# Designing a minibinder for Cas4

The target is the CRISPR-associated exonuclease Cas4 from Bacillota.

Target sequence: MIHTEQKNFVPGRPAKVPPPLHGLSEPLRVSDIRQYVYCPRIVYFNYVIPVPRVTTVKMEEGLRSHTEFSELESRRTLAKYGLEEGTREFRVQLQSHRLGIAGRLDLLITTASNVYPVEFKDTHGNPGLHHKYQLVAYALMAEEARGKPAKAGFIYVIPGKKIFKITIDESARMFTQKIISAMVNIIRTGTMPQRTRWGGRCRGCEFRNYCRDA

Starting binder sequence: NRRLRRARRLYRRTKRQFRRFKRLMRRLRKLVEGTKDRKTFRRISKKVKREYRRMIRRARRRIRRLRR

Here is the predicted structure of the unmutated complex.
């Protein structure tokens, strides 16, 4: 089902979000990008053979800490990001018809000439490539939503209060789009992707017992 | 009885999820039939079906215990 975006104004009818251009019935989540970069098989076990979850209530407690931090961060100055001016928006819902992705960004900073996506990380350690490409996806979406370039973004690591600036260059933009295409291919064809090269990531993986059979 | 109502809701939700899963597997089985992933898909989907059946049995036993 393909719906052409912004074709004609029709009075009295709410704006309808067009279906994603990649052809799946719904947009993928920005968090799927992070999961794909961490291990492509996570996408397989979420979409191709969706494995049932045993317990969901306890897993949501981590999401609540992001909400509390967002409220506290509203009191901080832009100087922490190296910015002299800008408005801050928290928990920003973003969607891109062109990319076929949707997600909720923790913080968006809009200056006179640029936008800066910010994502919070509530675990110890430096951000990895999976965090980087999630942020790049939000940068692309923020550009579409605000009509300003997103040349950089930030990952704020809550334990230790450290901010990492991420450059959103051409190669990062292109690779993020390749990730989206690769996820669509997995879902559309049912193809089992390669697992992560980093064996340590398998030690806590909730799909280990199913992945072993592959 | 709140515990009983919650247990019944979980049971019904799990049964609905299993029906949806089975429909998805029938569609995707056709998609992977001629590919190298056919055997892996069949094995994993069968294992997930067994897990759904276990979850449903446990939910039924919980409902029986709570009706006392």
């Amino acid at each position: 089902m393909i719906h052409t975006e912004q074709k004609n104004f029709v009075p009295g009818r709410p704006a309808k979000v067009p279906p994603p251009l990649h052809g799946l019935s719904e947009p993928l989540r920005v968090s799927d990008i992070r999961q794909y970069v961490y291990c492509p098989r996570i996408v397989y076990f979420n979409y191709v053979i969706p494995v049932p979850r045993v317990t969901t209530v306890k897993m949501e407690e981590g999401l609540r800490s992001h909400t509390e931090f967002s409220e506290l961060e509203s009191r901080r100055t832009l100087a922490k990001y190296g910015l002299e001016e800008g408005t801050r928006e928290f928990r920003v819902q973003l969607q891109s018809h062109r990319l076929g992705i949707a997600g909720r960004l923790d913080l968006l900073i809009t200056t006179a000439s640029n936008v800066y996506p910010v994502e919070f990380k509530d675990t110890h350690g430096n951000p990895g490539l999976h965090h980087k490409y999630q942020l790049v996806a939000y940068a692309l979406m923020a550009e579409e939503a605000r009509g300003k370039p997103a040349k950089a973004g930030f990952i704020y690591v809550i334990p230790g209060k450290k901010i990492f600036k991420i450059t959103i260059d051409e190669s990062a933009r292109m690779f993020t789009q390749k990730i989206i295409s690769a996820m669509v291919n997995i879902i559309r064809t049912g193809t089992m992707p390669q697992r992560t090269r980093w064996g340590g990531r398998c030690r806590g993986c909730e799909f280990r017992n199913y992945c072993r059979d592959a | 009885n709140r515990r009983l109502r919650r247990a019944r809701r979980l049971y019904r939700r799990t049964k609905r999820q299993f029906r949806r899963f089975k429909r998805l597997m029938r569609r995707l089985r056709k998609l992977v039939e001629g590919t190298k992933d056919r055997k892996t898909f069949r094995r994993i989907s069968k294992k997930v079906k067994r897990e759904y059946r276990r979850m449903i049995r446990r939910a039924r036993r919980r409902i029986r215990r709570l009706r006392r």

All structures and outcomes here are computed predictions, not laboratory measurements.

## Helix 1 and the target surface

Problem: Binder L24 rests against target P50. How does L24R compare with the baseline, the best design so far?

Solution: Predicted binding is weaker, so the baseline stands. R24 still touches P50 and adds a hydrogen bond to the backbone of target Y47. That bond may not repay the cost of putting a charge in a nonpolar spot.

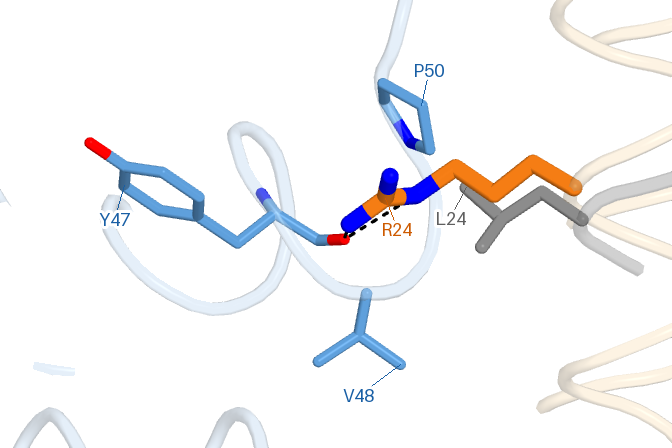
L24R beside target Y47, V48 and P50, with the old side chain in gray, the new one in orange and target residues in blue. The close-ups each come from a single predicted structure, whose polar contacts are dashed; the description keeps to bonds found in a majority of the models.

Problem: Binder V32 lies against target G190. What does V32S do?

Solution: The variant ranks worse and is set aside. S32 finds no stable partner, and contacts with target T189 and M192 also loosen. Glycine leaves its backbone exposed, and valine probably covers it better than a small, polar serine.

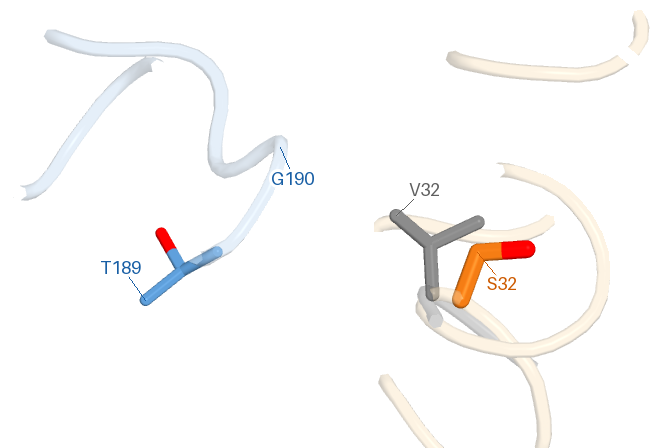
V32S near target T189 and G190.

## Both helices and the target's central loop

Problem: Binder F21 touches target I49 and P50, while binder I44 meets target F45, I49 and Y210. What follows from F21Y/I44E?

Solution: Predicted affinity is far lower, and neither edit is kept. The binder has no reliable placement. Burying glutamate among hydrophobic residues is a plausible cause, though the tyrosine's hydroxyl could contribute.

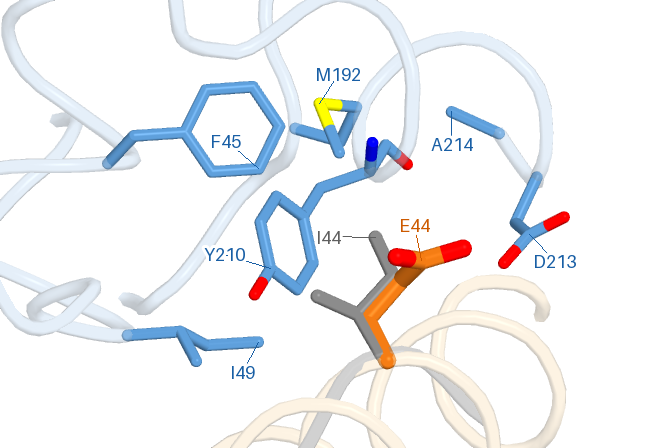
I44E laid onto the baseline pose, near target F45, I49 and Y210.

Problem: Binder L24 contacts target P50, and binder L31 contacts target T189. How does L24F/L31A fare?

Solution: It ranks far worse and is dropped. No dependable binding arrangement emerges. The ring may crowd position 24, or alanine may leave a gap at 31, but the pair cannot tell us which.

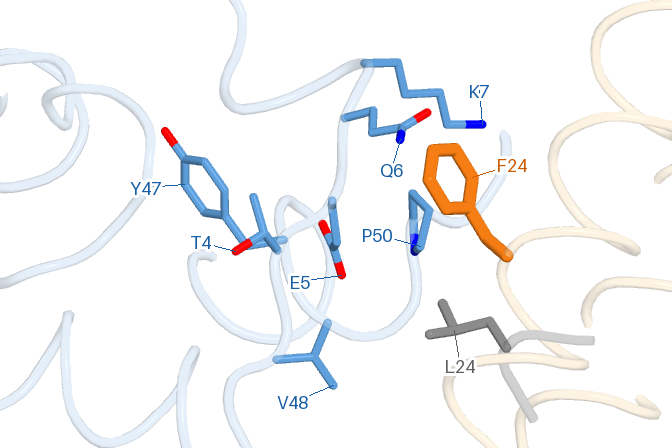
L24F with target residues including Y47, V48 and P50.

Problem: Binder F21 covers target I49 and P50. Binder K47 hydrogen-bonds to the backbone of target N209, leans on Y210 and forms a salt bridge with D213. What is the effect of F21L/K47L?

Solution: The pair is expected to reduce affinity sharply, leaving the baseline in place. The binder's position becomes uncertain. Leucine offers neither phenylalanine's broad ring nor lysine's charged tip, and either loss could matter.

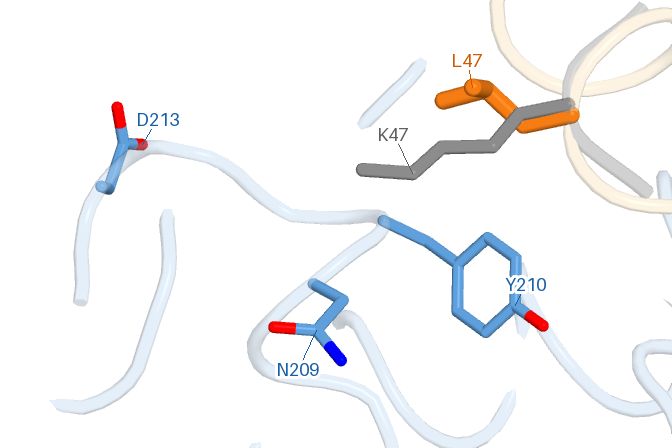
K47L beside target N209, Y210 and D213.

Problem: Binder E51 only grazes target P52 and Y210. What happens with E51D?

Solution: Predicted affinity increases, and this variant becomes the baseline. D51 sits against Y210 and hydrogen-bonds to it, suggesting that the shorter side chain places its carboxylate better. Binder Q17, R20 and Y52 also gain contacts with the target loop around P50 to R53, although some others fade, including binder K47's salt bridge.

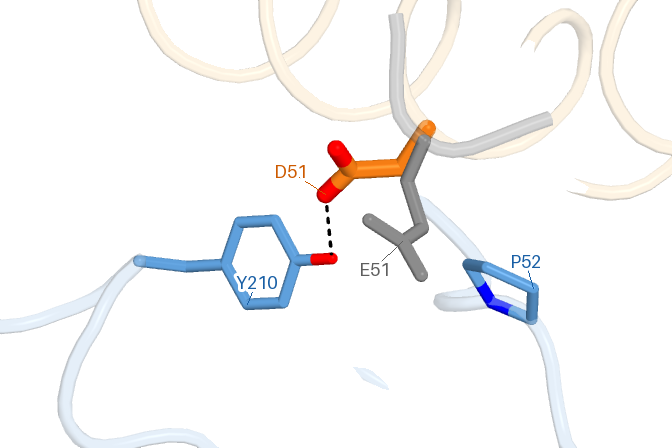
E51D with target P52 and Y210.

Problem: Binder L24 touches target P50, while binder L31 now just brushes target R188 and T189. Where does L24V/L31I rank?

Solution: It ranks better, and both edits join E51D in the baseline. V24 contacts target V48 as well as P50, and I31 settles against T189. Binder R27 gains a hydrogen bond to the backbone of target I187, and the K47 salt bridge returns, while binder F21 and I44 lose some packing. Side chains that branch near the backbone may fit these sites more snugly, but neither edit can be credited alone.

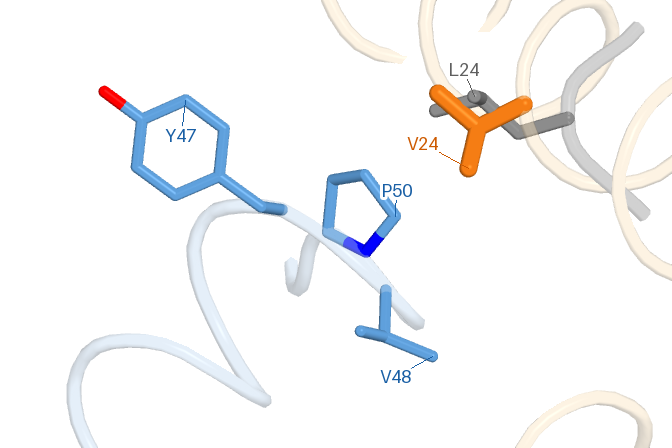
L24V beside target Y47, V48 and P50.

Problem: Binder V48 nestles among target I49, V51 and Y210. What does V48Q change?

Solution: Predicted binding is much weaker, so valine stays. The variant yields no trustworthy pose. Glutamine is longer and polar, and this hydrophobic site probably lacks the room or the hydrogen-bond partners for it.

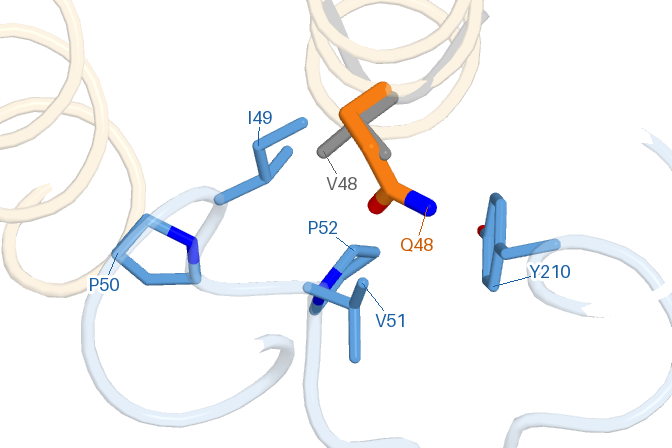
V48Q laid onto the baseline pose, with target I49 through P52 and Y210.

Problem: Binder I31 rests on target T189. Binder Y52 lies along target P50, V51 and P52, hydrogen-bonding to the backbone of the first two. How does I31G/Y52M compare?

Solution: Predicted affinity decreases steeply, and the pair is discarded. G31 makes no lasting contact, and M52 touches only P52. Glycine removes packing and can destabilize a helix, while methionine lacks tyrosine's hydroxyl, so both may contribute.

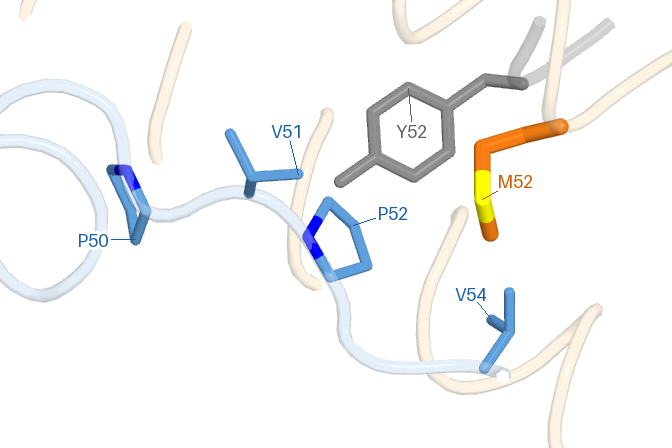
Y52M near target P50, V51, P52 and V54.

## Helix 2 and the target's C-terminal region

Problem: Binder V48 contacts target I49, V51 and Y210. What comes of V48A?

Solution: Predicted affinity is about the same, and the baseline is retained. Of those partners A48 keeps only V51, while binder I44 and K47 pick up contacts that may compensate. The site seems to accept a smaller nonpolar residue far more readily than a larger polar one.

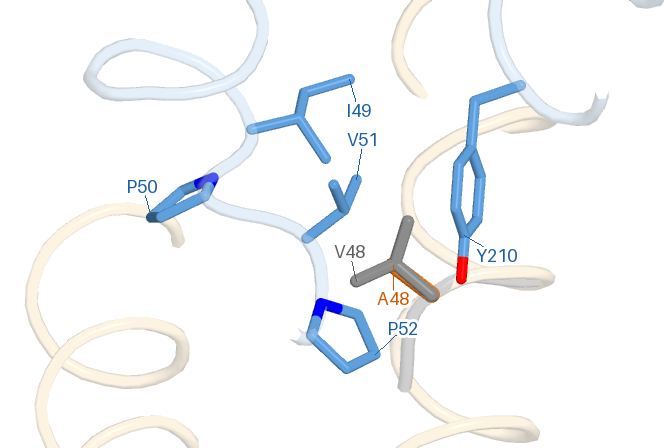
A48 from the V48A edit, with target I49 through P52 and Y210.

Problem: Binder R43 hydrogen-bonds to the backbone of target D213. What is the outcome of R43K?

Solution: The ranking is essentially unchanged, so arginine remains. K43 touches D213 without the hydrogen bond, which suggests that the bond contributes little.

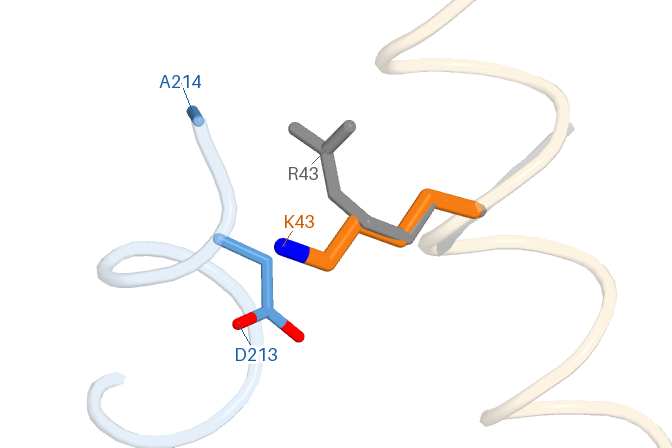
R43K beside target D213 and A214.

Problem: D37, in the binder's loop, touches target M192 and hydrogen-bonds to its backbone. Binder I44 meets target I49, Y210 and A214. How does D37V/I44M perform?

Solution: The variant ranks far worse and is not adopted. V37 loses hold of the target, M44 trades target A214 for F45, and several helix 1 contacts disappear. Valine's side chain cannot hydrogen-bond, which may unseat the loop, but methionine could share the blame.

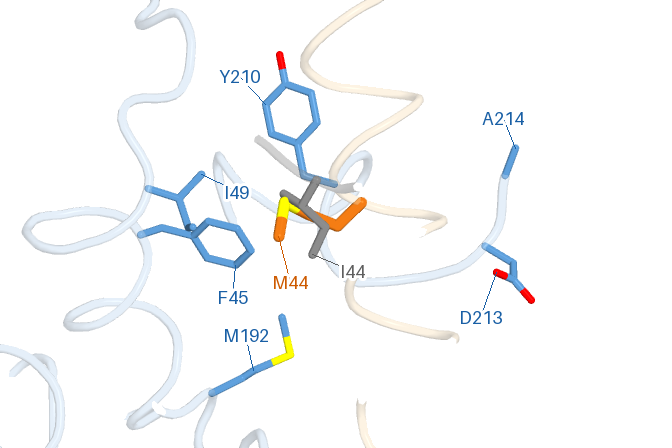
I44M among target residues including F45, I49, Y210 and A214.

Problem: Binder I44 sits against target I49, Y210 and A214. What does I44P do?

Solution: Predicted affinity is lower, and isoleucine stays. P44 reaches only I49, and binder D37, R43 and Y52 each lose a hydrogen bond to the target backbone. Proline probably fills the site less well and distorts helix 2.

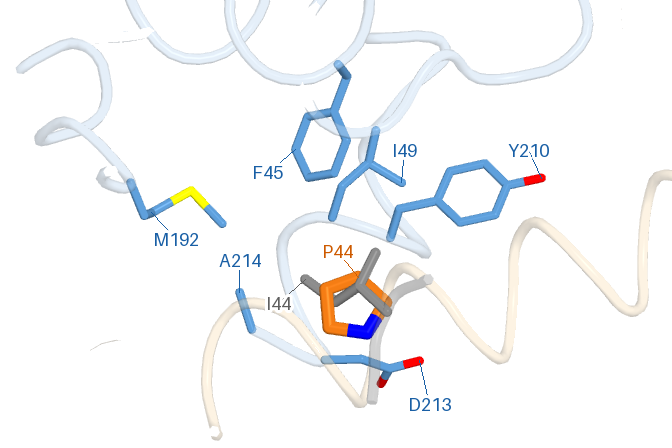
I44P with target residues including I49, Y210 and A214.

## The rim of the interface

Problem: Binder Q17 lies against target R53 and hydrogen-bonds to its backbone. What results from Q17Y?

Solution: This edit is expected to reduce affinity and is left out. Y17 keeps the contact but not the bond, and binder T40 and R43 lose their links to the target's C-terminus. Glutamine's flexible amide seems better placed to reach that backbone than a rigid ring.

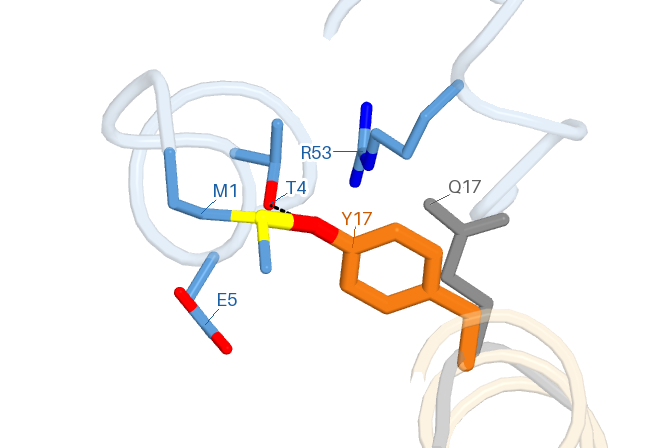
Q17Y near target M1, T4, E5 and R53, with the baseline binder laid onto the new pose.

Problem: Binder R13 touches target T56, and binder D51 sits against target Y210 with a hydrogen bond. How does R13N/D51W rank?

Solution: It ranks far worse, and the baseline holds. The binder shifts: N13 has no steady partner, W51 contacts target P52 instead of Y210, and binder Q17 and R20 lose their hydrogen bonds. Tryptophan's bulk may displace the binder, though the shortening at 13 cannot be ruled out.

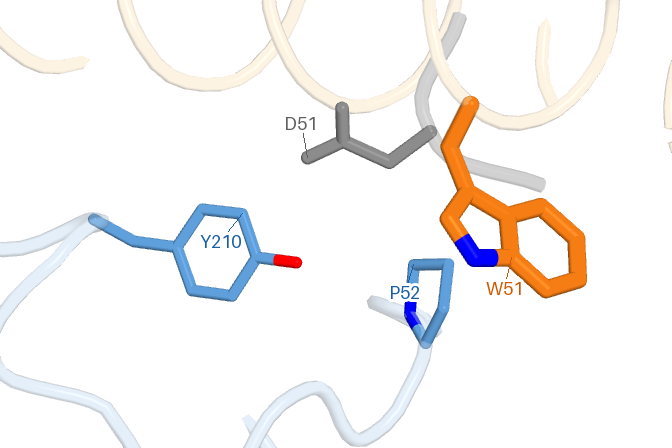
D51W beside target P52 and Y210.

Problem: Binder R43 donates a hydrogen bond to the backbone of target D213. What happens with R43Q?

Solution: Predicted binding hardly changes, and the edit is not carried forward. Q43 has no persistent target contact, and binder K47 loses its salt bridge to D213. As with lysine at 43, the result implies that these polar links to D213 are dispensable.

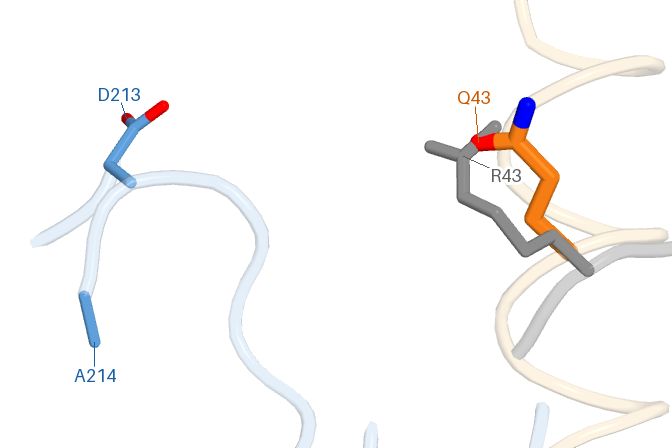
R43Q near target D213 and A214.

Problem: Binder R20 touches target P50 and hydrogen-bonds to the backbone of target N46. Binder S45 contacts target I49. What is the effect of R20V/S45L?

Solution: Predicted affinity is much lower, so both edits are rejected. Neither new residue holds a target contact, and binder Q17 lets go of target R53. Valine lacks arginine's reach and hydrogen-bond donors, while leucine may be too large for serine's place. Their effects cannot be separated.

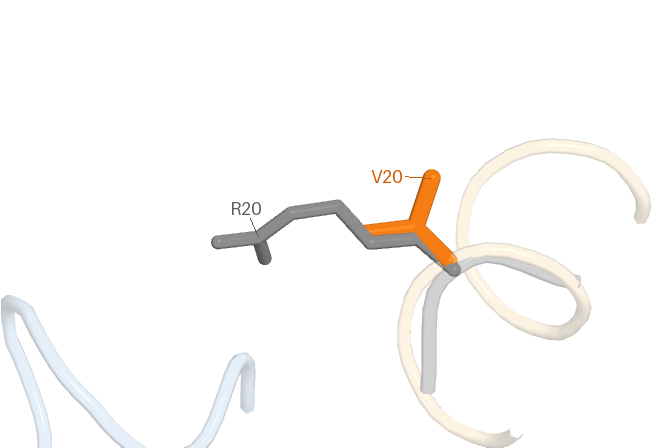
R20V, with the baseline binder laid onto the new pose and no target residue close enough to draw.

Problem: Binder V24 contacts target V48 and P50, and binder M55 contacts target P52. How does V24R/M55Q fare?

Solution: Predicted binding is weaker, and the baseline is unchanged. Q55 still touches P52. R24 keeps P50 and bonds to the backbone of target Y47 but gives up V48, while binder R20 and R27 lose their hydrogen bonds. Arginine alone at 24 also ranks worse, making it the likelier cause, though Q55 may play a part.

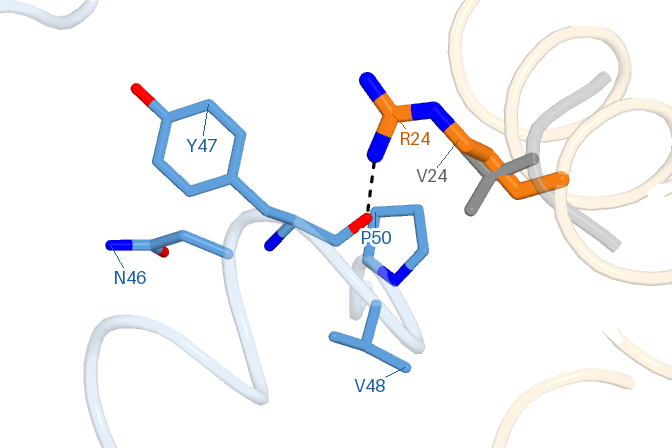
V24R beside target N46, Y47, V48 and P50.

## The resulting design

The best design carries L24V/L31I/E51D. It ranks far better than the start, and its interface is predicted with confidence.

Final binder sequence: NRRLRRARRLYRRTKRQFRRFKRVMRRLRKIVEGTKDRKTFRRISKKVKRDYRRMIRRARRRIRRLRR

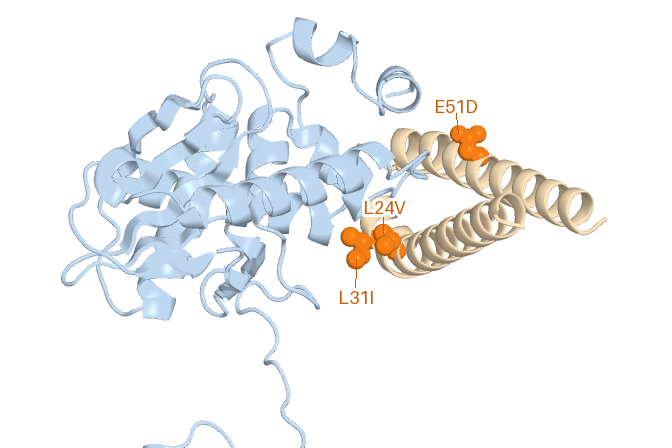
The final complex, with the target in pale blue, the binder in pale orange and the side chains at edits L24V/L31I/E51D as orange spheres.

## What this target wants from a binder

The predictions favor a nonpolar face around target V48 through P52, formed by binder F21, V24, M25, L28, F41, I44, V48, Y52 and M55. Several of these are supported only by modelled contacts or paired edits. Binder position 24 appears to suit a compact hydrophobic residue, 44 suits isoleucine, and 48 takes valine or alanine. Binder I31 and V32 extend the nonpolar cover over target T189 and G190.

Around that face, the predictions favor polar side chains of the right length. The clearest cases are binder D51 at target Y210 and binder Q17 at the backbone of target R53. Paired edits also argue for keeping binder R20, D37, K47 and the hydroxyl of Y52. Binder position 43 is tolerant, accepting arginine, lysine or glutamine.

On the binder, the predictions disfavor arginine at 24, serine at 32, proline at 44, glutamine at 48 and tyrosine at 17. Less certainly, they warn against a charge at 44, very small residues at 31, and bulky rings at 24 or 51.